# Mutating a minibinder against a bacterial F420-dependent oxidoreductase

Target, a bacterial TIGR03668 family PPOX class F420-dependent oxidoreductase (possibly a single domain of it): MKLTPQAIEHLLDHWPVARLGTLAEDGRPHQIPVVFVRCGEALWTPIDGKPKAGGLLARTRNVRRDPKVSLLLDHYEDDWKRLWWLRVDGSAEVHNPADPEADPEIAPVLAALRHKYPQYRDVPLLSGRPTLIRVQTLDVQSWCAAPEAFAAA

Starting design, a 69-residue minibinder: MTDKEKLDELVKIINEMMKTGKYSPNEGQQVAFKIHMIIKESDLPQEEKEKYAAIHEEFIQAIRKKQLQ

Backbone model:
Amino acid sequence: MKLTPQAIEHLLDHWPVARLGTLAEDGRPHQIPVVFVRCGEALWTPIDGKPKAGGLLARTRNVRRDPKVSLLLDHYEDDWKRLWWLRVDGSAEVHNPADPEADPEIAPVLAALRHKYPQYRDVPLLSGRPTLIRVQTLDVQSWCAAPEAFAAA
Amino acid sequence: MTDKEKLDELVKIINEMMKTGKYSPNEGQQVAFKIHMIIKESDLPQEEKEKYAAIHEEFIQAIRKKQLQ
């Protein structure tokens, strides 16, 4: 069965982690966990100051080369009647704002991220060259195993 | 049950979950979704809706902390 539109909206607002899918240069699927926020009609994920081994550059290169992306939210547990997933298929673009705190498009995204993730009170949200990925939603697909998986009203 | 009665019952459930920590993040998100939908669809005065919305926000933050541990 499918998640209701209202459950989808709740999960996009309040679920903490997605898996960002991008296309590598050779067409190989590339997936990484990301934090994200819904702001306006777009989803945004920052490239924050977390340690990386080149994966940061990969996702930005992949998006610049081919904007087709997915964001997967999911819940797994051993009681298979409680499973669900939610996939956003979208078109992405890389943003490198010169002054993120003063940018009228970016400043609200930073505020939303700081609200959703209180950890950013103590950890810099952006470091080095400020980078965010904006995802415009093109399609939403979902599945839940049963009504008790995630409440459908 | 009235919307206010449903909301007050859910607040009791939320308070117990927060006090004990005995809930999964998914169970917490389900309860947070239920209270949000009742707030949104109710005919309660905006001031009362804001009271319940503050409880919902507090609970969401607690769930996310648990989910990120």

The site on the target included an N-terminal helix carrying Q6, A7, H10 and H14, followed by loop residues W15 and P16. Strand residues H75 and W84, loop residue R82, and the stretches from H115 to Q119 and from E148 to A151 made up most of the rest. It offered many histidine and aromatic rings, along with backbone groups available for hydrogen bonding.

The starting binder met this surface with N26, Q29, Q30, F33 and M37 on helix 2, and E57, I60, Q61, R64, Q67 and L68 on helix 3. Every structure and binding effect described here was computed rather than measured. Each variant was made from, and compared with, the baseline, meaning the best design up to that point.

## 1. N26->E

N26->E was worth a look, because it severely impaired predicted binding. On binder helix 2, N26 had rested against target H75 and formed hydrogen bonds with target W84 and the backbone of A149. With glutamate, the binder could not be placed reliably, so there were no new contacts to inspect. A longer, charged side chain with no hydrogen-bond donor may have been unable to stand in for the small amide.

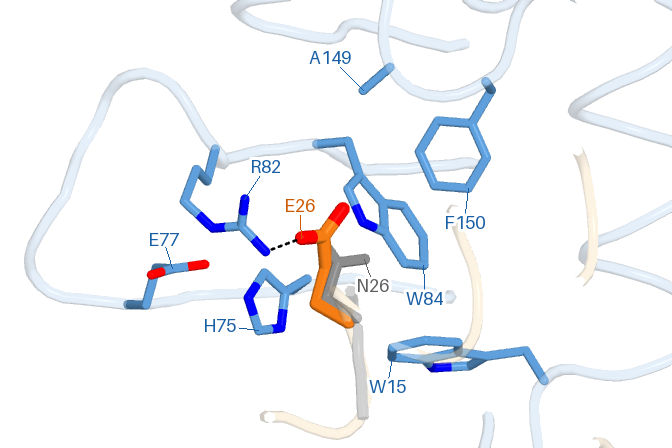
N26->E near target H75, W84 and A149, with the old side chain in gray, the new one in orange and target residues in blue. Dashes in these pictures mark polar contacts in a single prediction; the discussion ignores those that don't recur across predictions.

## 2. N26->T

The predicted change in binding for N26->T was a large decrease. Again no trustworthy arrangement of the complex emerged. Threonine is neutral and polar, but it is shorter than asparagine and branches next to the backbone, so it may not have reached target W84 and A149. Polarity alone did not appear to satisfy this position.

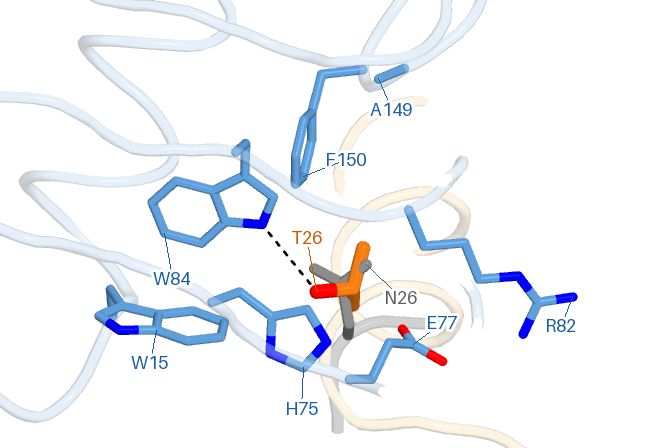
N26->T, shown with target H75, W84, A149 and F150.

## 3. F33->W

Within the binder, F33->W sharply decreased the expected affinity for the target. F33, on helix 2, had bridged the two ends of the target chain, touching Q6, A7 and H10 as well as F150 and A151. The tryptophan variant gave no dependable model of the complex. Its double ring was plausibly too large for that space, and the starting design remained the baseline.

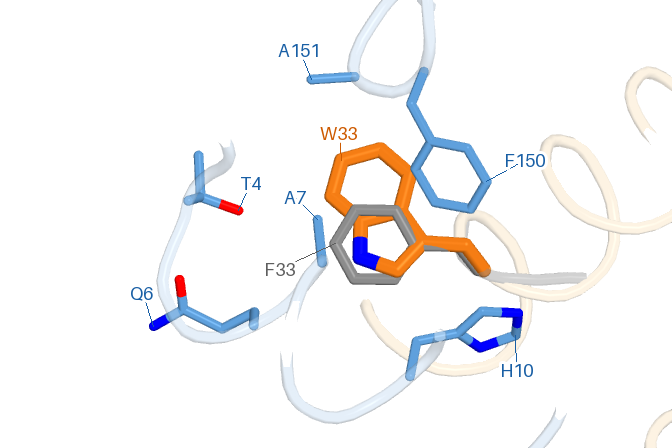
F33->W among target Q6, A7, H10, F150 and A151.

## 4. R64->T

Judging by the prediction, R64->T was a large gain for binding. On binder helix 3, R64 had hydrogen-bonded to target H14 and the backbone of K116, and had also lain against K116. Threonine only grazed target H14, P16 and K116.

These contacts did not explain the gain, since hydrogen bonds were given up. One possibility is that a long, positive side chain was costly to hold beside a target lysine, and that a small one let the helix settle better. T64 was carried forward in the new baseline.

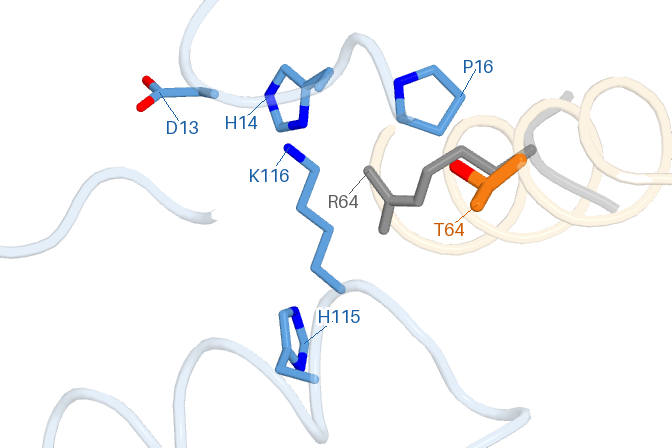
R64->T beside target H14, P16 and K116.

## 5. Q29->L

When Q29->L was modeled, the complex was destabilized. Q29, on binder helix 2, had hydrogen-bonded to target H10 through both its side chain and its backbone, and also to the backbone of target H14, while packing against H14, W15 and F150. Leucine kept the packing and lost those bonds.

Elsewhere, binder H36 came against target H10, and binder H56 bonded to target H10 and touched H14. However, binder Q67 lost contact with target W15, and binder L68 with target P16. The branched side chain may have seated the binder less well, and it was not kept.

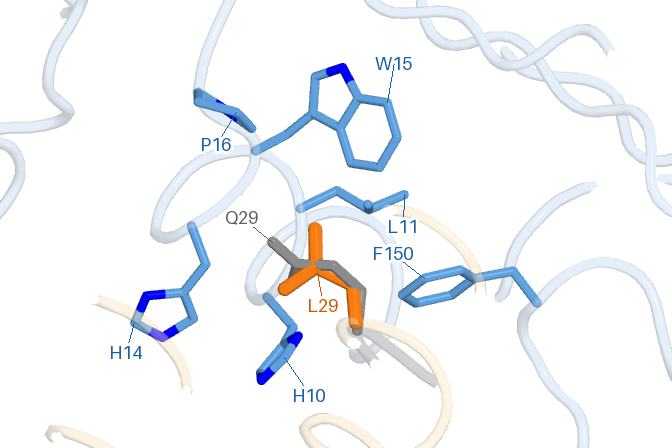
Q29->L with target H10, H14, W15 and F150.

## 6. Q29->Y

Q29->Y was of interest because it left predicted binding about where it was. Tyrosine retained a hydrogen bond to the backbone of target H14 and lay against H14, W15 and P16, giving up target H10 and F150. Binder H36 and H56 made the same new contacts as in the leucine variant, while binder Q30 lost its bond to the target E148 backbone and binder F33 left target A151. Gains and losses apparently canceled, and the baseline stood.

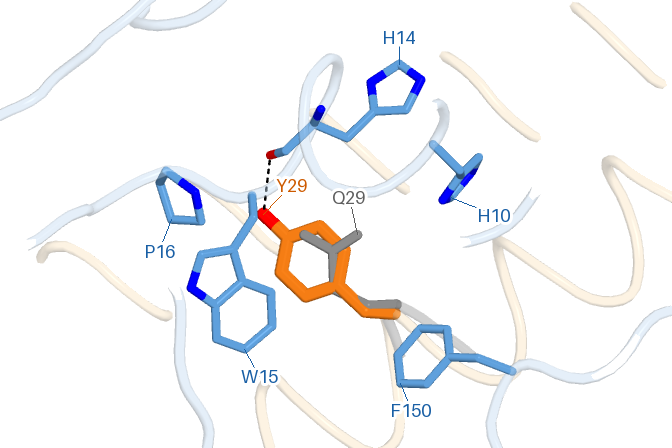
Q29->Y alongside target H10, H14, W15 and P16.

## 7. Q29->F

The computed change in binding for Q29->F was negligible. The ring contacted target H14, W15, P16 and F150 but made none of glutamine's hydrogen bonds. Binder H36 and H56 again engaged target H10, and binder I38 reached target A153. The added contacts seemed only to make up for what was lost, so Q29 stayed in the baseline.

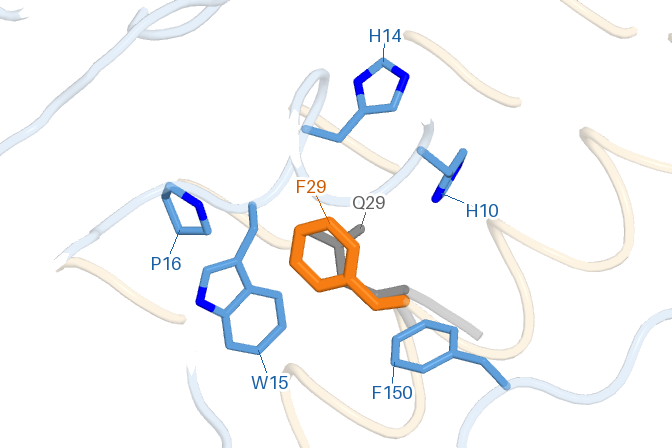
Q29->F with target H14, W15, P16 and F150.

## 8. E57->K

On binder helix 3, E57->K lowered the predicted affinity. E57 had both hydrogen-bonded to target H115 and leaned against it, whereas lysine kept only the packing. A carboxylate is a good acceptor for a histidine NH, and a charged lysine cannot play that role, which probably accounted for the loss. E57 was retained.

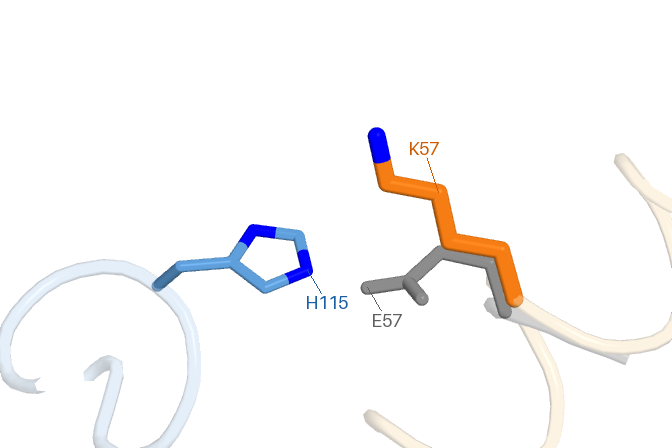
E57->K next to target H115.

## 9. N26->L

By the model's account, N26->L was a loss for binding. In the baseline, binder N26 touched target H75 and hydrogen-bonded to W84. Leucine packed against target H75, R82 and F150 but could not make that bond. Binder Q29 also lost its backbone bond to target H10 and its contact with F150. Extra nonpolar surface appeared to be a poor trade for the amide, and the mutation was dropped.

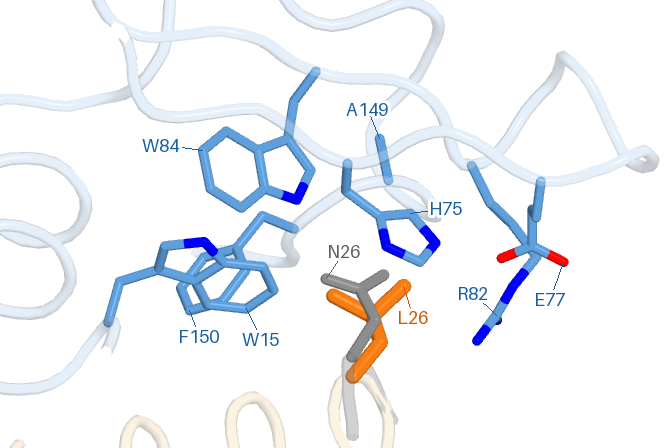
N26->L among target H75, R82, W84 and F150.

## 10. N26->I

Modeling N26->I gave a less stable complex. Isoleucine touched target W15, H75, W84 and F150, again without the hydrogen bond to W84. Binder Q61 gained a bond to the target H115 backbone, but binder Q29 lost its backbone bond to target H10 and its packing against H14. As with leucine, the aromatic surroundings did not seem to reward a hydrophobic residue that also disturbed the next helical turn. The baseline kept N26.

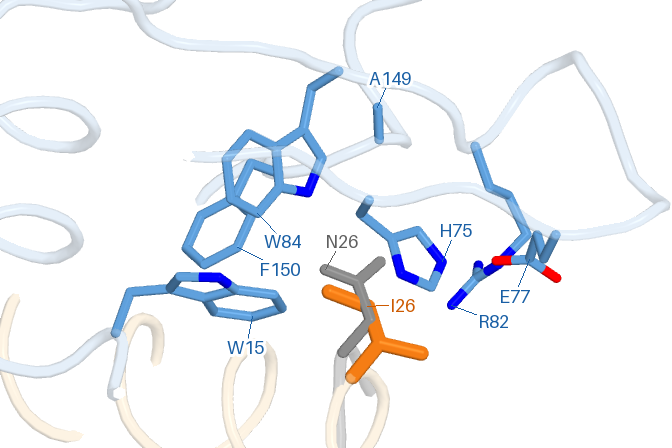
N26->I with target W15, H75, W84 and F150.

## 11. K34->M

K34->M deserved a look, because it impaired predicted binding. Neither lysine nor methionine at this helix 2 position made a lasting contact with the target, so the contacts offered no explanation. An indirect effect of removing a charge from the binder was possible. K34 stayed.

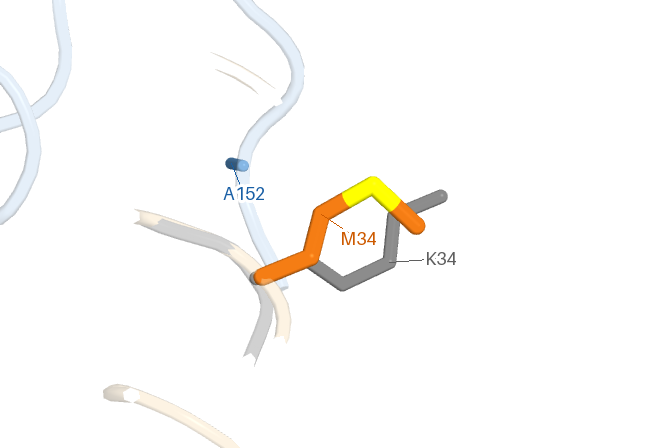
K34->M, shown with target A152.

## 12. N26->K

For N26->K, the predicted change in binding was a steep decrease. Where asparagine had engaged target H75 and W84, lysine left the binder without a reliable placement. Its length, and a positive charge near target R82, may both have counted against it. Since glutamate had also fared badly, the sign of the charge was unlikely to be the whole story. The variant was discarded.

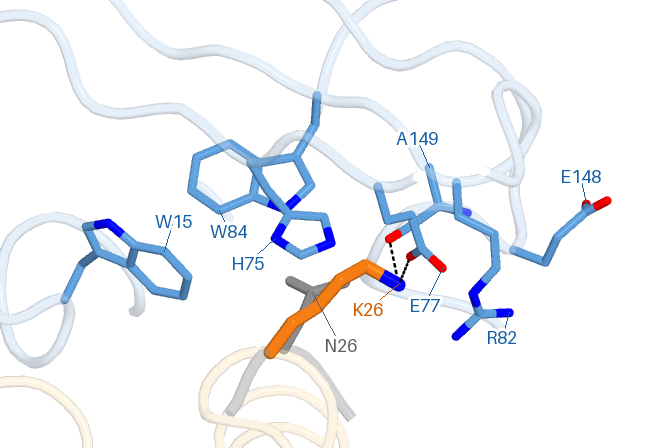
N26->K near target H75, E77, R82 and W84.

## 13. F33->Y

In the binder, F33->Y reduced the computed affinity. Tyrosine touched the same target residues as phenylalanine: Q6, A7, H10, F150 and A151. Binder N26 gained a hydrogen bond to target H75, while binder Q30 lost its bond to the target E148 backbone. The added hydroxyl found no hydrogen-bond partner on the target. Together with the tryptophan result, this suggested a space best suited to a plain phenyl ring, and F33 was kept.

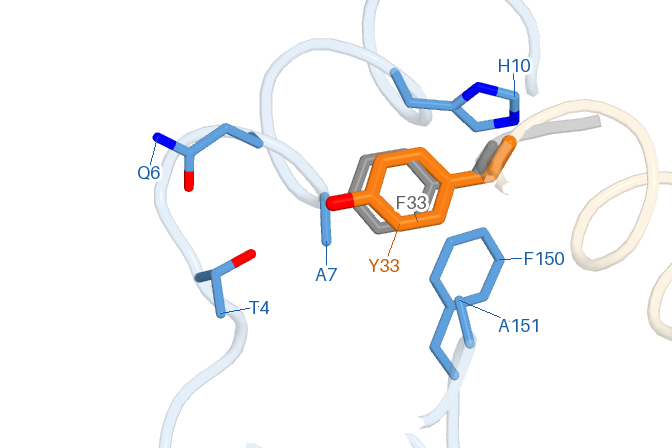
F33->Y with target Q6, A7, H10, F150 and A151.

## 14. E57->T

On the computed evidence, E57->T was a loss for binding. Threonine merely brushed target H115, losing both the hydrogen bond and the firmer packing of glutamate. Read alongside the lysine variant, this implied that the position needed both reach and a hydrogen-bond acceptor. The baseline was unchanged.

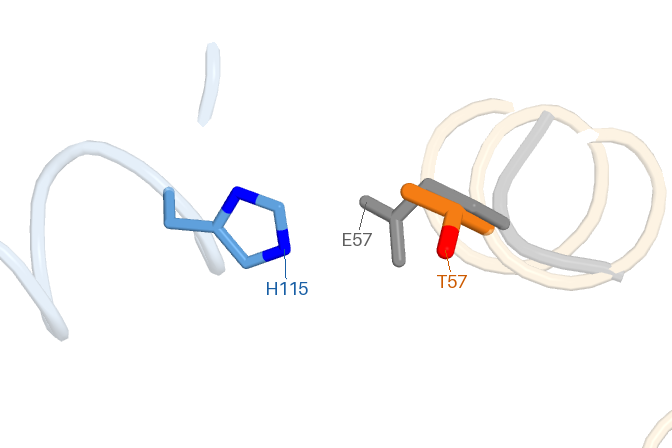
E57->T beside target H115.

## 15. Q29->M

When Q29->M was modeled, the complex was stabilized. Methionine gave up glutamine's hydrogen bonds but kept its packing against target H14, W15 and F150. Binder H36 now rested on target H10, binder H56 hydrogen-bonded to that same histidine, and binder N26 added a bond to target H75.

Leucine, tyrosine and phenylalanine had also brought in binder H36 and H56, so those contacts alone could not explain the gain. The flexible, unbranched methionine may have fitted among the target's rings with less strain than those bulkier or stiffer shapes. M29 joined T64 in the baseline.

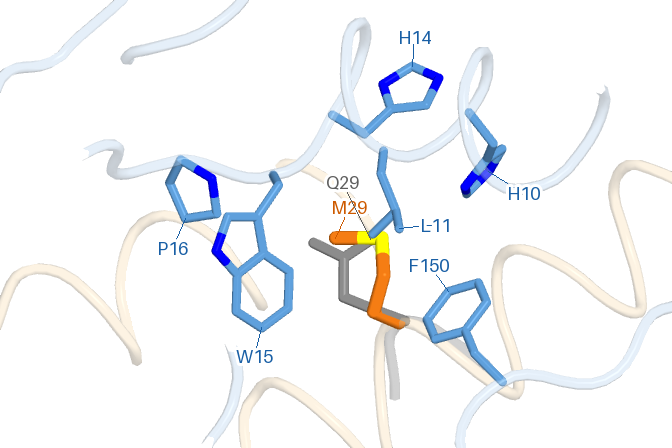
Q29->M among target H10, H14, W15 and F150.

## 16. Q30->I

Q30->I was worth noting, because it hardly moved predicted binding. On binder helix 2, Q30 had hydrogen-bonded to the backbone of target E148 and A149 and lain against F150. Isoleucine kept only the F150 contact. Either those bonds added little over bonds to water, or nonpolar packing compensated for them. The baseline retained Q30.

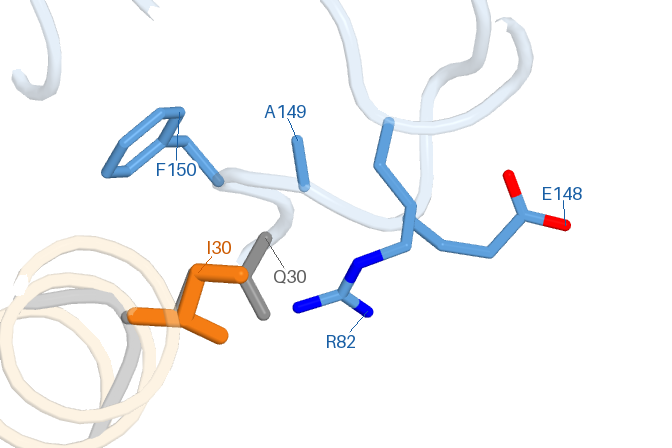
Q30->I near target E148, A149 and F150.

## 17. Q67->A

The predicted change in binding for Q67->A was an increase. Near the end of binder helix 3, Q67 had touched target W15 and P16, while alanine touched only P16. The smaller footprint did not itself explain the improvement. Alanine favors helices, and it may also have spared the cost of holding a flexible polar group against the target without a hydrogen bond. A67 was carried forward with M29 and T64.

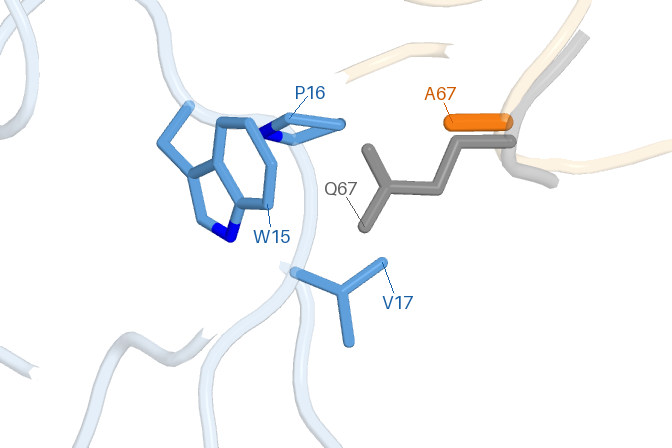
Q67->A beside target W15, P16 and V17.

## 18. E27->D

Within binder helix 2, E27->D did not appreciably alter the expected affinity. Both glutamate and aspartate formed a salt bridge with target R82. The long, flexible arginine could presumably accommodate the shorter acid. E27 stayed in the baseline.

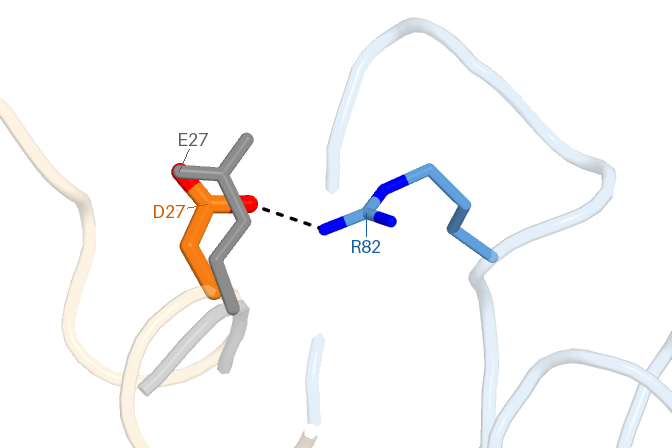
E27->D next to target R82.

## 19. M29->Q

Going by the prediction, M29->Q was a large loss for binding. The restored glutamine recovered its hydrogen bonds to target H10 and the H14 backbone and still packed against H14, W15 and F150. However, binder H36 lost contact with target H10, and binder H56 lost both its bond to target H10 and its packing against H14.

Glutamine may have competed with the binder's histidines for target H10, which would fit their engagement under every replacement of Q29. The reversal supported the preference for methionine, now in the presence of A67, and M29 was kept.

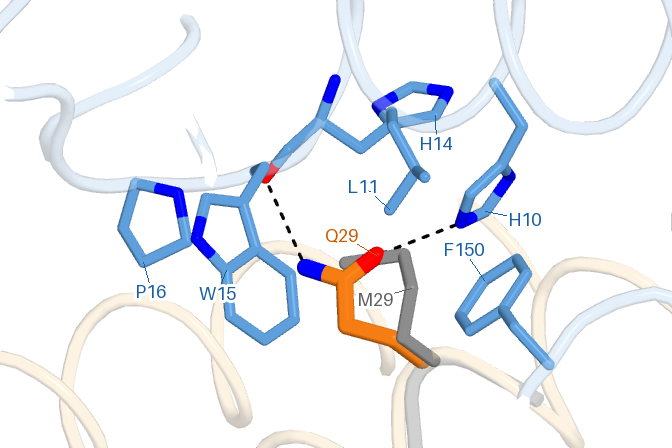
M29->Q with target H10, H14, W15 and F150.

## Final design

The best design was R64->T + Q29->M + Q67->A, and its predicted binding was far better than that of the starting design.

Final sequence: MTDKEKLDELVKIINEMMKTGKYSPNEGMQVAFKIHMIIKESDLPQEEKEKYAAIHEEFIQAITKKALQ

Its interface was modeled with confidence. Helix 2 spanned the target's terminal segments and the patch around H75 and W84. On helix 3, H56 and I60 lay against target H14, E57 and Q61 bonded to target H115, T64 and L68 touched target Y117, and A67 met target P16.

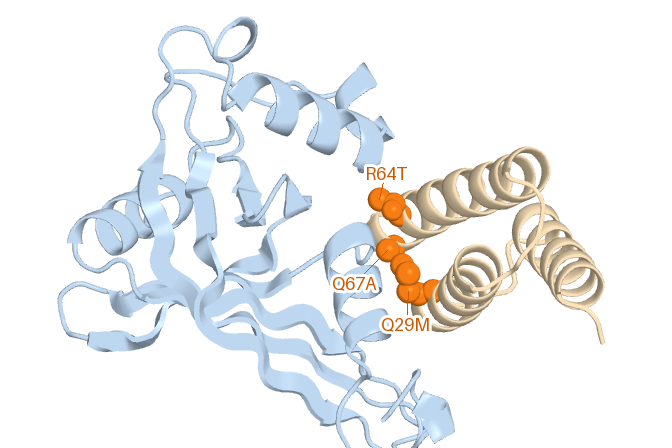
The final complex, with the target in pale blue, the binder in pale orange and the side chains that differ from the start as orange spheres.

## What this target wants from a binder

On binder helix 2, the predictions favored asparagine at 26 for hydrogen bonds to target W84 and H75, flexible methionine at 29 against target H14, W15 and F150, and phenylalanine at 33 between the target's terminal segments. Position 30 tolerated isoleucine against target F150, and either acid at 27 paired with target R82.

On helix 3, they favored glutamate at 57 to reach target H115, and small side chains near target P16, namely threonine at 64 and alanine at 67. Binder H36 and H56 engaged target H10 in the best design, although neither was mutated to test its contribution.

The predictions disfavored every replacement tried at binder position 26, larger rings at 33, glutamine or leucine at 29, methionine at 34, lysine or threonine at 57, and arginine at 64. Direct hydrogen bonds were an uneven guide: those from binder N26 and E57 appeared worth preserving, while Q29 and R64 could give way to side chains that made none, with better predicted binding.